# Point mutations in an antibody Fv against a DUF4240 domain-containing protein

The target was a DUF4240 domain-containing protein from Streptosporangiales, represented by this sequence: MSTWPTWDEWLLTLDPERRAAALALRDRFAALGDAEPEAAARSEVMEDVPQLARYLVLRRLWANGMSWTPEKVSQVPAARRLVEGGADPADVTRAMNAAAYDAVFAALYAISYGADPEEEDAALPGWCLLETTPEGELTGRPLGALHEDILTLDPSGRDGADLWA

The starting Fv, numbered sequentially along each chain, was: VH: QVQLVQSGAEVKKPGASVKVSCKASGYTFTKYYMHWVRQAPGQGLEWMGYIENHFGFGKYNEKFKGKATMTSDTSASTAYMELSSLRSDDTAVYYCARSKKKPPYSMAYWGQGTTVTVSS VL: DIVMTQSPSTLSASVGDRVTITCKASQSIKDFLAWYQQKPGKAPKLLISDAKTLQSGVPSRFSGSGSGTEFTLTISSLQPDDFATYFCQQGYRSPRTFGQGTKLEIK

Predicted starting complex, target first:
């Protein structure tokens, strides 16, 4: 059970400058097609997490990485052979999107934080994915564990359910 | 010898706030997440969120957004969790727990727990 | 939220018995599952990470199996020290969620 005030009530708790920033963030998320732009904006303000940068990365991965269609599948020789052999094109497409999701998950896990449990060996480097301003300056905010939020940003609003249907 | 030592039990009235501390020792504080987990009397475990101790950002269970605030002081190797606008159903034991920054975020080290009692 | 459902809720057994506790996830969590033991008045103790990896200092009579949506904690021969409550926990996506617990009682 959330104890958070409504968006409007919460806005009234902010000083005018923060209120304006929260409204601008909400409008930016709405323009980008977020299903819950007020929640996204509040999260960024209250948690000091670069939710807008995270949104942009994850939605691009959905749009470009996990976007197999029957048409695209037919252009992959092995998938085409399966369909020509009687496999249901919808099932082939789902299998390819599920595999794509796993690859995206693994890639984001690898790049979001460089901390490896086996890094007890102090000689190894680390890495971190950081937000920048539009001018390219580092803000100091890490994008964090992007792999945890892939499904939350499914454009269909079904939280990744189609991947395993 | 990783140790997490939490502040002592608290008794509070409804509407008050409480801030629980968790002092870490025996490891590099900034290399791990610090989680907060609550357990109401006779109930199971409920994850509240974690704080990333190097950059200071938190990731919260939606249920606790607006109720809990997690912070850390890297110079003191100490994590904090503050509960605001306390109600009687906030009565619980609150644990801090350390995990690696890697899934499944298994919590191998736990504090002893801090009992927060909210009663009029 | 990923719902973790444990069965049974309570299990009565005798020293020496083999017991099995099951944990089911509402969606695939791969191998991102942990098992904890908790005794009254104490913090939970991590037994198994990554579904199957036994933690240092945990007796070899404990084992984990499963992947995807169904997972099992097995105690091959119960000892008196094993009577406790057991929780599974997924770490695949936020928020982390625990099963409701399985209380293992002496028969």
């Amino acid at each position: 059970m959330s104890t958070w005030p409504t968006w409007d009530e919460w806005l009234l708790t902010l000083d005018p400058e923060r209120r304006a920033a929260a409204l601008a963030l909400r409008d930016r998320f709405a323009a980008l097609g977020d299903a819950e732009p007020e929640a996204a904006a509040r999260s960024e303000v209250m948690e000091d997490v670069p939710q807008l940068a995270r949104y942009l990365v994850l939605r691009r991965l959905w749009a470009n990485g996990m976007s197999w269609t029957p048409e695209k599948v037919s252009q992959v020789p092995a998938a085409r052979r399966l369909v020509e052999g009687g496999a249901d094109p919808a099932d082939v497409t789902r299998a390819m999107n599920a595999a794509a999701y796993d690859a995206v998950f693994a890639a984001l896990y690898a790049i979001s934080y460089g901390a490896d449990p086996e890094e007890e060996d102090a000689a190894l480097p680390g890495w971190c994915l950081l937000e920048t301003t539009p001018e390219g300056e580092l803000t100091g905010r890490p994008l964090g564990a992007l792999h945890e939020d892939i499904l939350t940003l499914d454009p269909s609003g079904r939280d990744g359910a189609d991947l395993w249907a | 010898q990783v140790q997490l030592v939490q502040s002592g039990a608290e008794v509070k009235k409804p509407g008050a706030s409480v801030k629980v501390s968790c002092k870490a020792s025996g490891y590099t504080f900034t290399k791990y997440y610090m989680h907060w987990v609550r357990q109401a009397p006779g109930q199971g475990l409920e994850w509240m969120g974690y704080i990333e101790n190097h950059f200071g950002f938190g990731k919260y269970n939606e249920k606790f957004k607006g109720k809990a605030t997690m912070t850390s002081d890297t110079s003191a190797s100490t994590a904090y969790m503050e509960l605001s606008s306390l109600r009687s159903d906030d009565t619980a034991v609150y644990y801090c727990a350390r995990s690696k920054k890697k899934p499944p975020y298994s919590m191998a080290y736990w504090g002893q727990g801090t009992t927060v009692t909210v009663s009029s | 939220d990923i719902v973790m459902t444990q069965s049974p809720s309570t299990l009565s057994a005798s020293v020496g018995d083999r017991v099995t506790i099951t944990c089911k996830a509402s969606q695939s969590i791969k191998d991102f599952l942990a098992w904890y033991q908790q005794k009254p008045g104490k913090a939970p103790k991590l037994l198994i990470s990554d579904a199957k990896t036994l933690q240092s200092g945990v007796p070899s009579r404990f084992s984990g199996s499963g992947s995807g949506t169904e997972f099992t904690l097995t105690i091959s021969s119960l000892q008196p020290d094993d009577f406790a409550t057991y929780f599974c926990q997924q770490g695949y996506r936020s928020p982390r969620t625990f099963g409701q617990g399985t209380k293992l009682e002496i028969k």

The structures and binding changes described here were computed, not observed in the laboratory.

1. With valine in place of VL Phe32, binding was expected to be weaker than that of the parent, the starting Fv. The CDR-L1 phenylalanine had rested against target Phe105. The mutant could not be placed reliably on the target, but valine was probably too short to replace that aromatic contact.

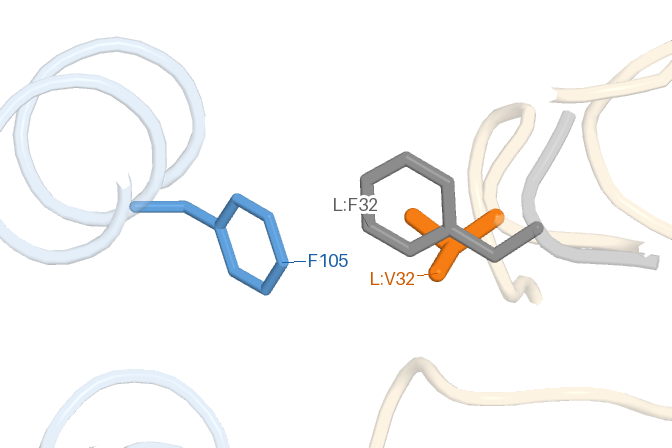
Valine in place of VL Phe32 beside target Phe105, with the old side chain gray, the new one orange and the target blue. Only one of the repeated predictions is pictured each time, with dashes for its possible hydrogen bonds; the description keeps to bonds found in a majority of the models.

2. If tested, tryptophan in place of VH Tyr105 would be expected to come out behind the parent. This CDR-H3 tyrosine had hydrogen-bonded to target His147 and Glu148. No dependable binding geometry emerged for the mutant, so crowding by the larger ring was only a possible explanation.

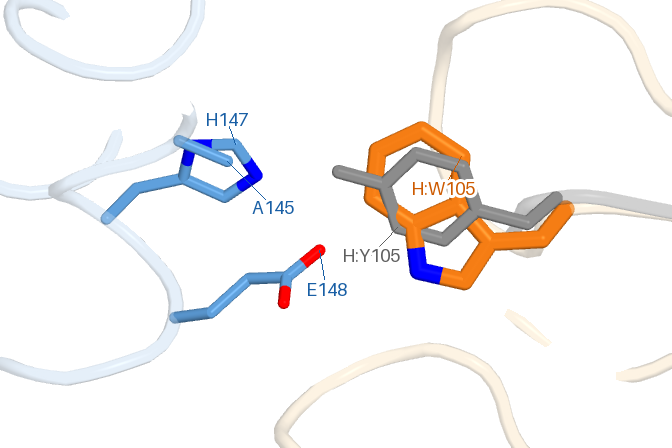
Tryptophan in place of VH Tyr105, with target Ala145, His147 and Glu148.

3. Carrying phenylalanine in place of VL Lys30, the modelled complex appeared far less stable than the parent's. The CDR-L1 lysine had formed a salt bridge with target Asp102. The mutant's position was uncertain, but an uncharged ring could not have preserved that pairing.

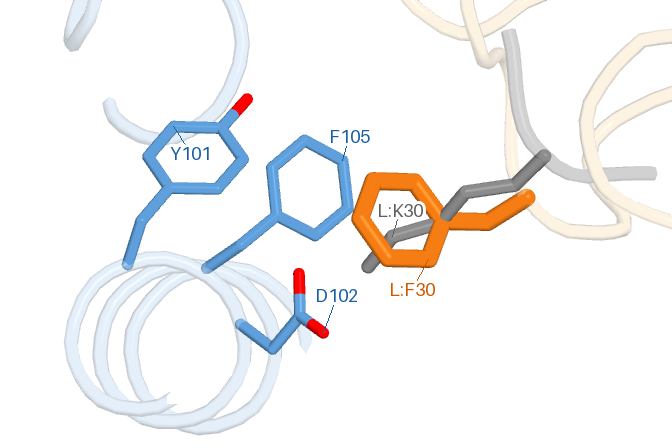
Phenylalanine in place of VL Lys30, near target Tyr101, Asp102 and Phe105.

4. The complex with histidine in place of VH Tyr105 was predicted to be far tighter, and this mutant became the parent. Whereas tyrosine had bonded to target His147 and Glu148, histidine lay against target Tyr109 and hydrogen-bonded to it. Target Glu148 gained a bond from VH Tyr50, and VH Pro104 met target Tyr113, although VH Lys102 and Pro103 each gave up a contact. Together with the tryptophan result, this suggested that a smaller polar ring let CDR-H3 settle more favorably.

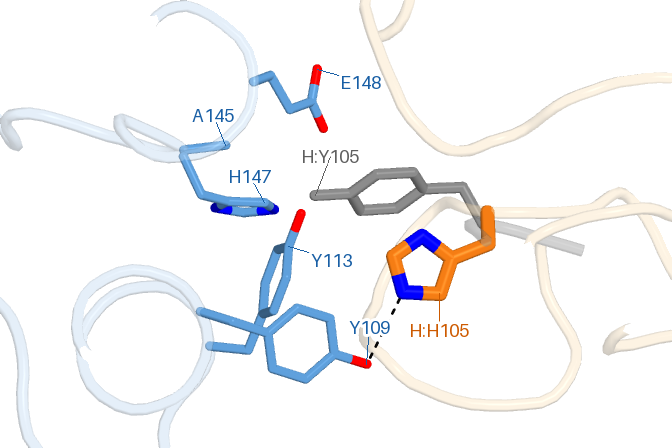
Histidine in place of VH Tyr105, among target Tyr109, Tyr113, His147 and Glu148.

5. Lysine in place of VL Arg96 gave essentially no change in predicted binding, and the parent was kept. Both side chains formed a salt bridge from CDR-L3 to target Glu148, suggesting that positive charge mattered more than the group supplying it.

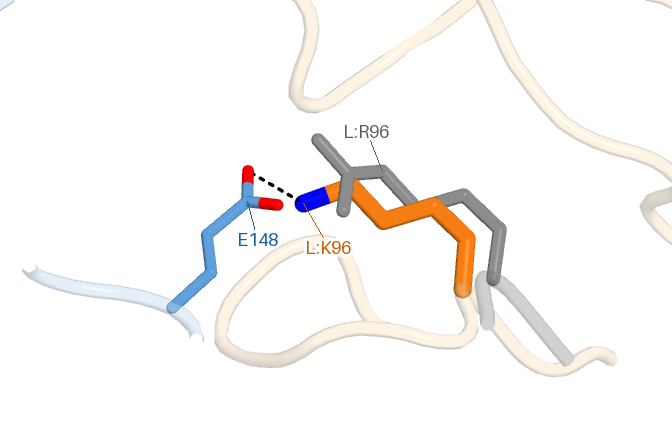
Lysine in place of VL Arg96, beside target Glu148.

6. With tyrosine in place of VL Arg96, the Fv was greatly impaired in computed binding. Tyrosine touched target Glu148 and hydrogen-bonded to it, but a neutral hydroxyl was apparently a poor substitute for the charge. VH Tyr50 also lost its bond to that glutamate, and new salt bridges from VH Lys100 to target Asp116 and Glu118 did not compensate.

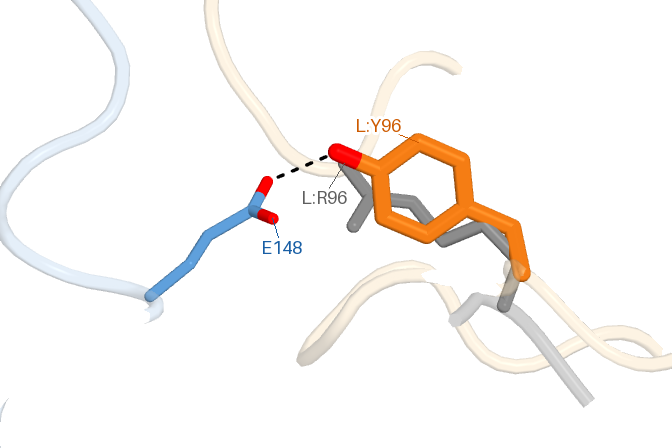
Tyrosine in place of VL Arg96, beside target Glu148.

7. For the mutant with tyrosine in place of VL Arg93, the expectation was weaker binding than the parent's. The CDR-L3 arginine had lain along target Leu151, hydrogen-bonded to target Thr152 and paired with target Asp159. Tyrosine kept only the leucine contact, implying that the polar end of arginine contributed something packing alone could not.

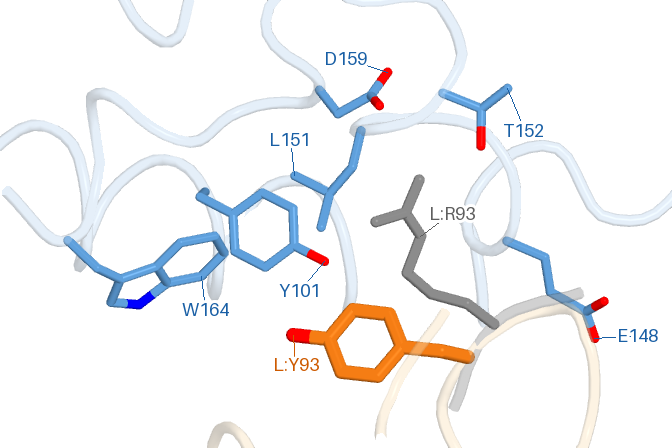
Tyrosine in place of VL Arg93, with target residues including Leu151, Thr152 and Asp159.

8. Asparagine in place of VH Tyr32 was predicted to fall far behind the parent. The CDR-H1 tyrosine had covered Pro117 and Glu118 in a target loop and hydrogen-bonded to the glutamate. Asparagine, probably lacking the reach, made no lasting contact. Hydrogen bonds from VH Tyr50 and VL Ser94 to target Glu148 disappeared as well.

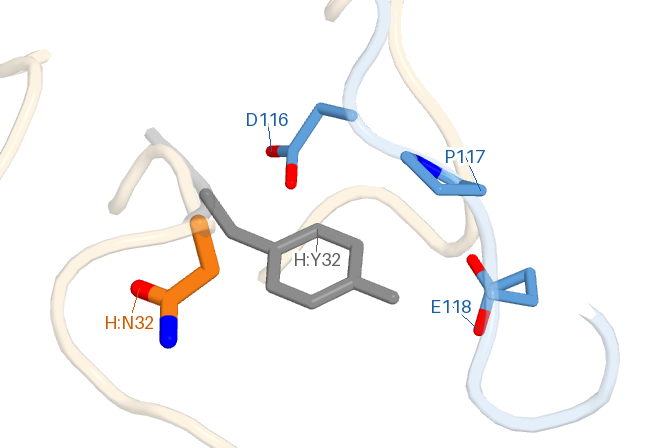
Asparagine in place of VH Tyr32, near target Asp116, Pro117 and Glu118.

9. With tyrosine in place of VH Pro103, the computed complex looked less stable than the parent's. Both CDR-H3 residues touched target Tyr109 and Tyr113, so their own contacts did not explain the difference. Among other losses, however, VH His105 no longer packed against target Tyr109, hinting that the bulky ring disturbed its neighbors.

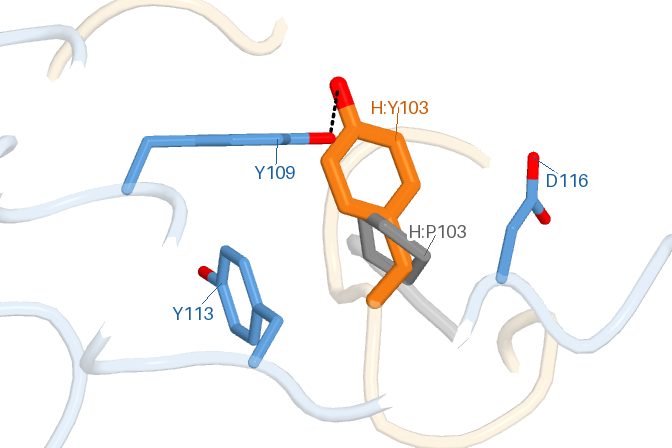
Tyrosine in place of VH Pro103, with target Tyr109, Tyr113 and Asp116.

10. The complex bearing valine in place of VL Ile29 was predicted to be about as tight as the parent's, and isoleucine was retained. Neither residue made steady contact with the target, so this small trimming of CDR-L1 plausibly left the interface undisturbed.

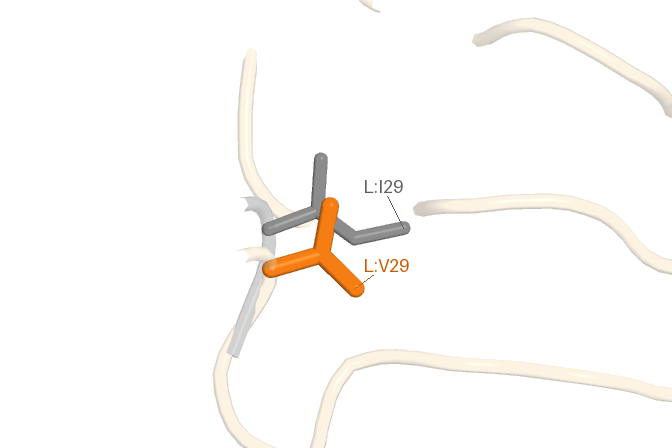
Valine in place of VL Ile29, with no target residue near enough to show.

11. Aspartate in place of VH Tyr33 made a worse predicted binder. The CDR-H1 ring had leaned on target Tyr113, whereas the short carboxylate found no stable partner. VH Pro103 also left target Tyr109 and Tyr113, and the bonds around target Glu148 were rearranged. The ring may therefore have supported a wider patch of packing.

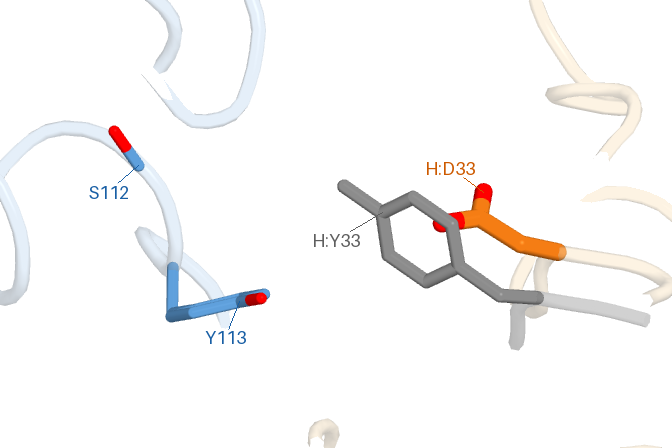
Aspartate in place of VH Tyr33, near target Ser112 and Tyr113.

12. Carrying glycine in place of VL Arg96, the Fv was severely impaired in modelled binding. Its placement on the target was unreliable, but glycine had no side chain to pair with target Glu148. Of the replacements tried here, only the positively charged lysine had been tolerated.

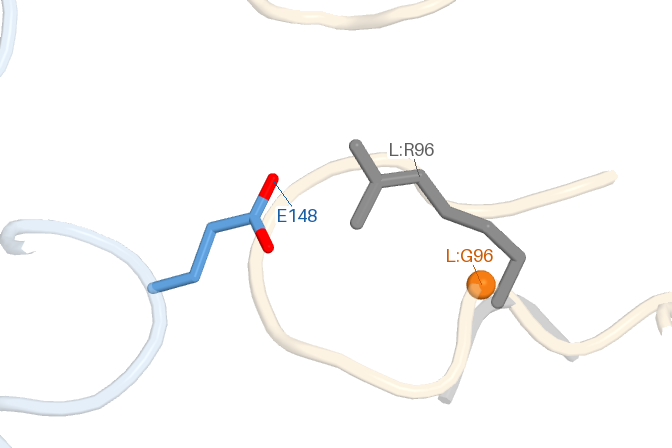
Glycine in place of VL Arg96, with target Glu148.

13. With aspartate in place of VH Pro103, binding was expected to be on par with the parent's, and proline stayed. Aspartate kept the contact with target Tyr113 and exchanged packing against target Tyr109 for a hydrogen bond. Given the earlier tyrosine mutant, compactness seemed to matter more here than proline's rigidity.

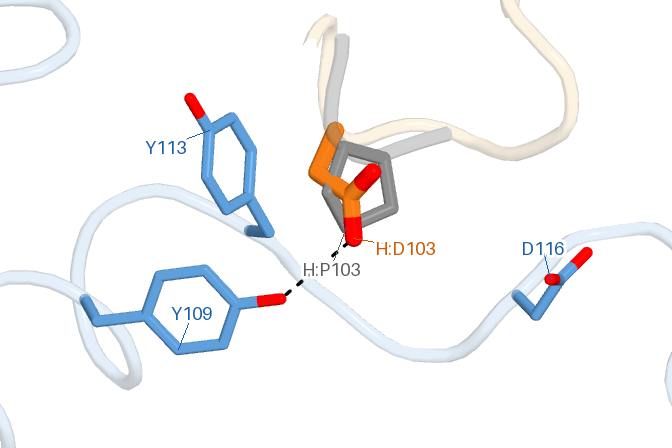
Aspartate in place of VH Pro103, with target Tyr109, Tyr113 and Asp116.

14. Leucine in place of VH Gly58 was predicted to come out ahead, and the mutation was carried into a new parent. The CDR-H2 glycine had only grazed target Val49, while leucine packed against both Val49 and Glu47 of the target, probably filling unused space. VH Phe57 also reached target Ala145, VH Lys59 gained a salt bridge with target Glu148, and framework contacts shifted along the target's N-terminus.

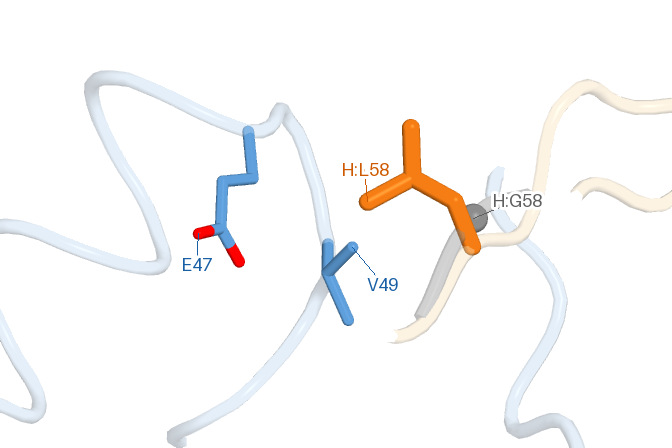
Leucine in place of VH Gly58, beside target Glu47 and Val49.

15. Carrying tyrosine in place of VH Phe57, the modelled complex appeared less stable than the new parent's. The CDR-H2 ring still touched target Val49, Arg54 and Gly144, and it added a hydrogen bond to the arginine. However, it traded target Ala145 for Leu143, and VH Lys59 lost its bridge to target Glu148. Accommodating the hydroxyl may have cost more than its bond returned.

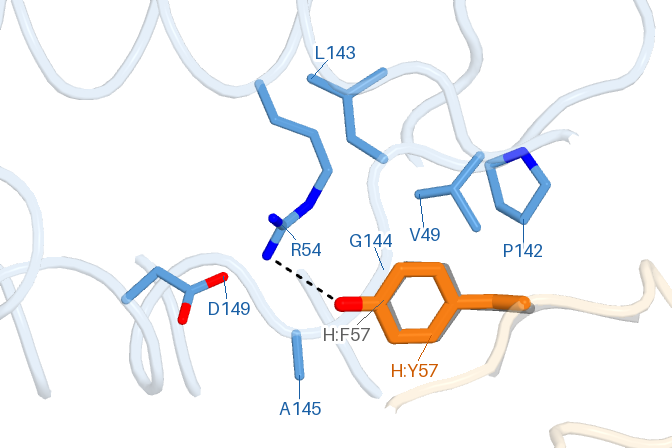
Tyrosine in place of VH Phe57, among target Val49, Arg54, Leu143, Gly144 and Ala145.

16. The complex with glutamate in place of VH Tyr50 was predicted to be far looser than the parent's. This CDR-H2 tyrosine had touched target Glu148 and hydrogen-bonded to it. The mutation put two negative charges close together, making repulsion the likely cause. Nearby VH Phe57 and Leu58 also lost some of their packing.

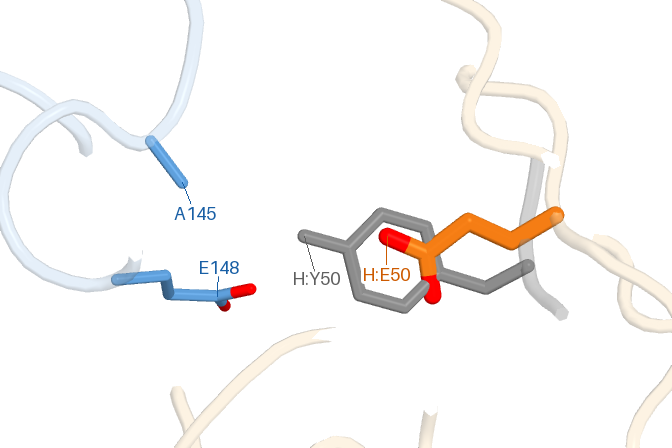
Glutamate in place of VH Tyr50, near target Ala145 and Glu148.

17. Glycine in place of VH Lys101 gave a better predicted binder and was kept. The CDR-H3 lysine had touched target Asp116 and formed a salt bridge with target Glu119, while glycine merely brushed target Asp116 and Glu118. These contacts did not explain the gain. Glycine's flexibility may have helped other residues settle, since VH Tyr32 regained its packing and hydrogen bond with target Glu118 and VH Lys102 reached target Tyr113.

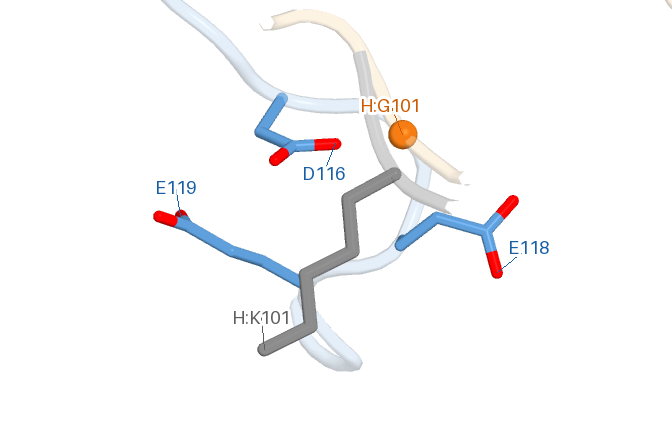
Glycine in place of VH Lys101, with target Asp116, Glu118 and Glu119.

The best design overall carried histidine in place of VH Tyr105, leucine in place of VH Gly58 and glycine in place of VH Lys101. It was predicted to bind far better than the starting Fv, and its interface was modelled with confidence. Its sequence was: VH: QVQLVQSGAEVKKPGASVKVSCKASGYTFTKYYMHWVRQAPGQGLEWMGYIENHFGFLKYNEKFKGKATMTSDTSASTAYMELSSLRSDDTAVYYCARSKGKPPHSMAYWGQGTTVTVSS VL: DIVMTQSPSTLSASVGDRVTITCKASQSIKDFLAWYQQKPGKAPKLLISDAKTLQSGVPSRFSGSGSGTEFTLTISSLQPDDFATYFCQQGYRSPRTFGQGTKLEIK

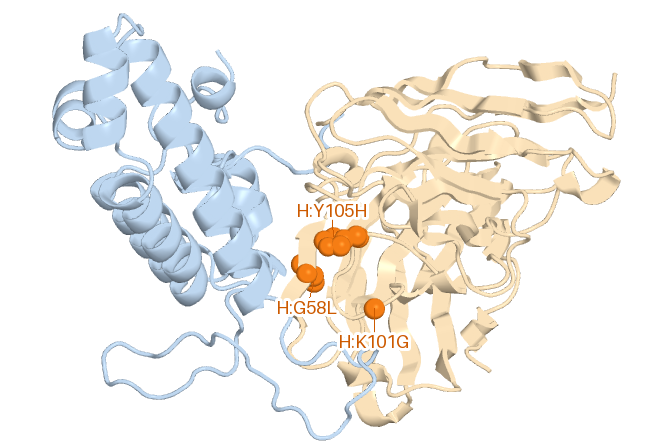
The final complex, with the target pale blue, the Fv pale orange and the side chains that differ from the start as orange spheres.

Against this target, the predictions favored positive side chains facing its carboxylates: VL Lys30 for target Asp102, VL Arg93 for target Asp159, and arginine or lysine at VL position 96 for target Glu148, supported by the hydroxyl of VH Tyr50. They also favored aromatic packing, with VL Phe32 on target Phe105, VH Tyr32 on target Pro117 and Glu118, VH Tyr33 on target Tyr113, and VH Phe57 joining the aliphatic VH Leu58 at target Val49. In CDR-H3 they preferred modest size: glycine at 101, proline or aspartate at 103, and histidine at 105 against target Tyr109. They disfavored neutralizing those VL charges, replacing the contacting rings of CDR-L1 or CDR-H1 with short side chains, enlarging VH positions 103 or 105, adding a hydroxyl to VH Phe57, and placing a negative charge beside target Glu148.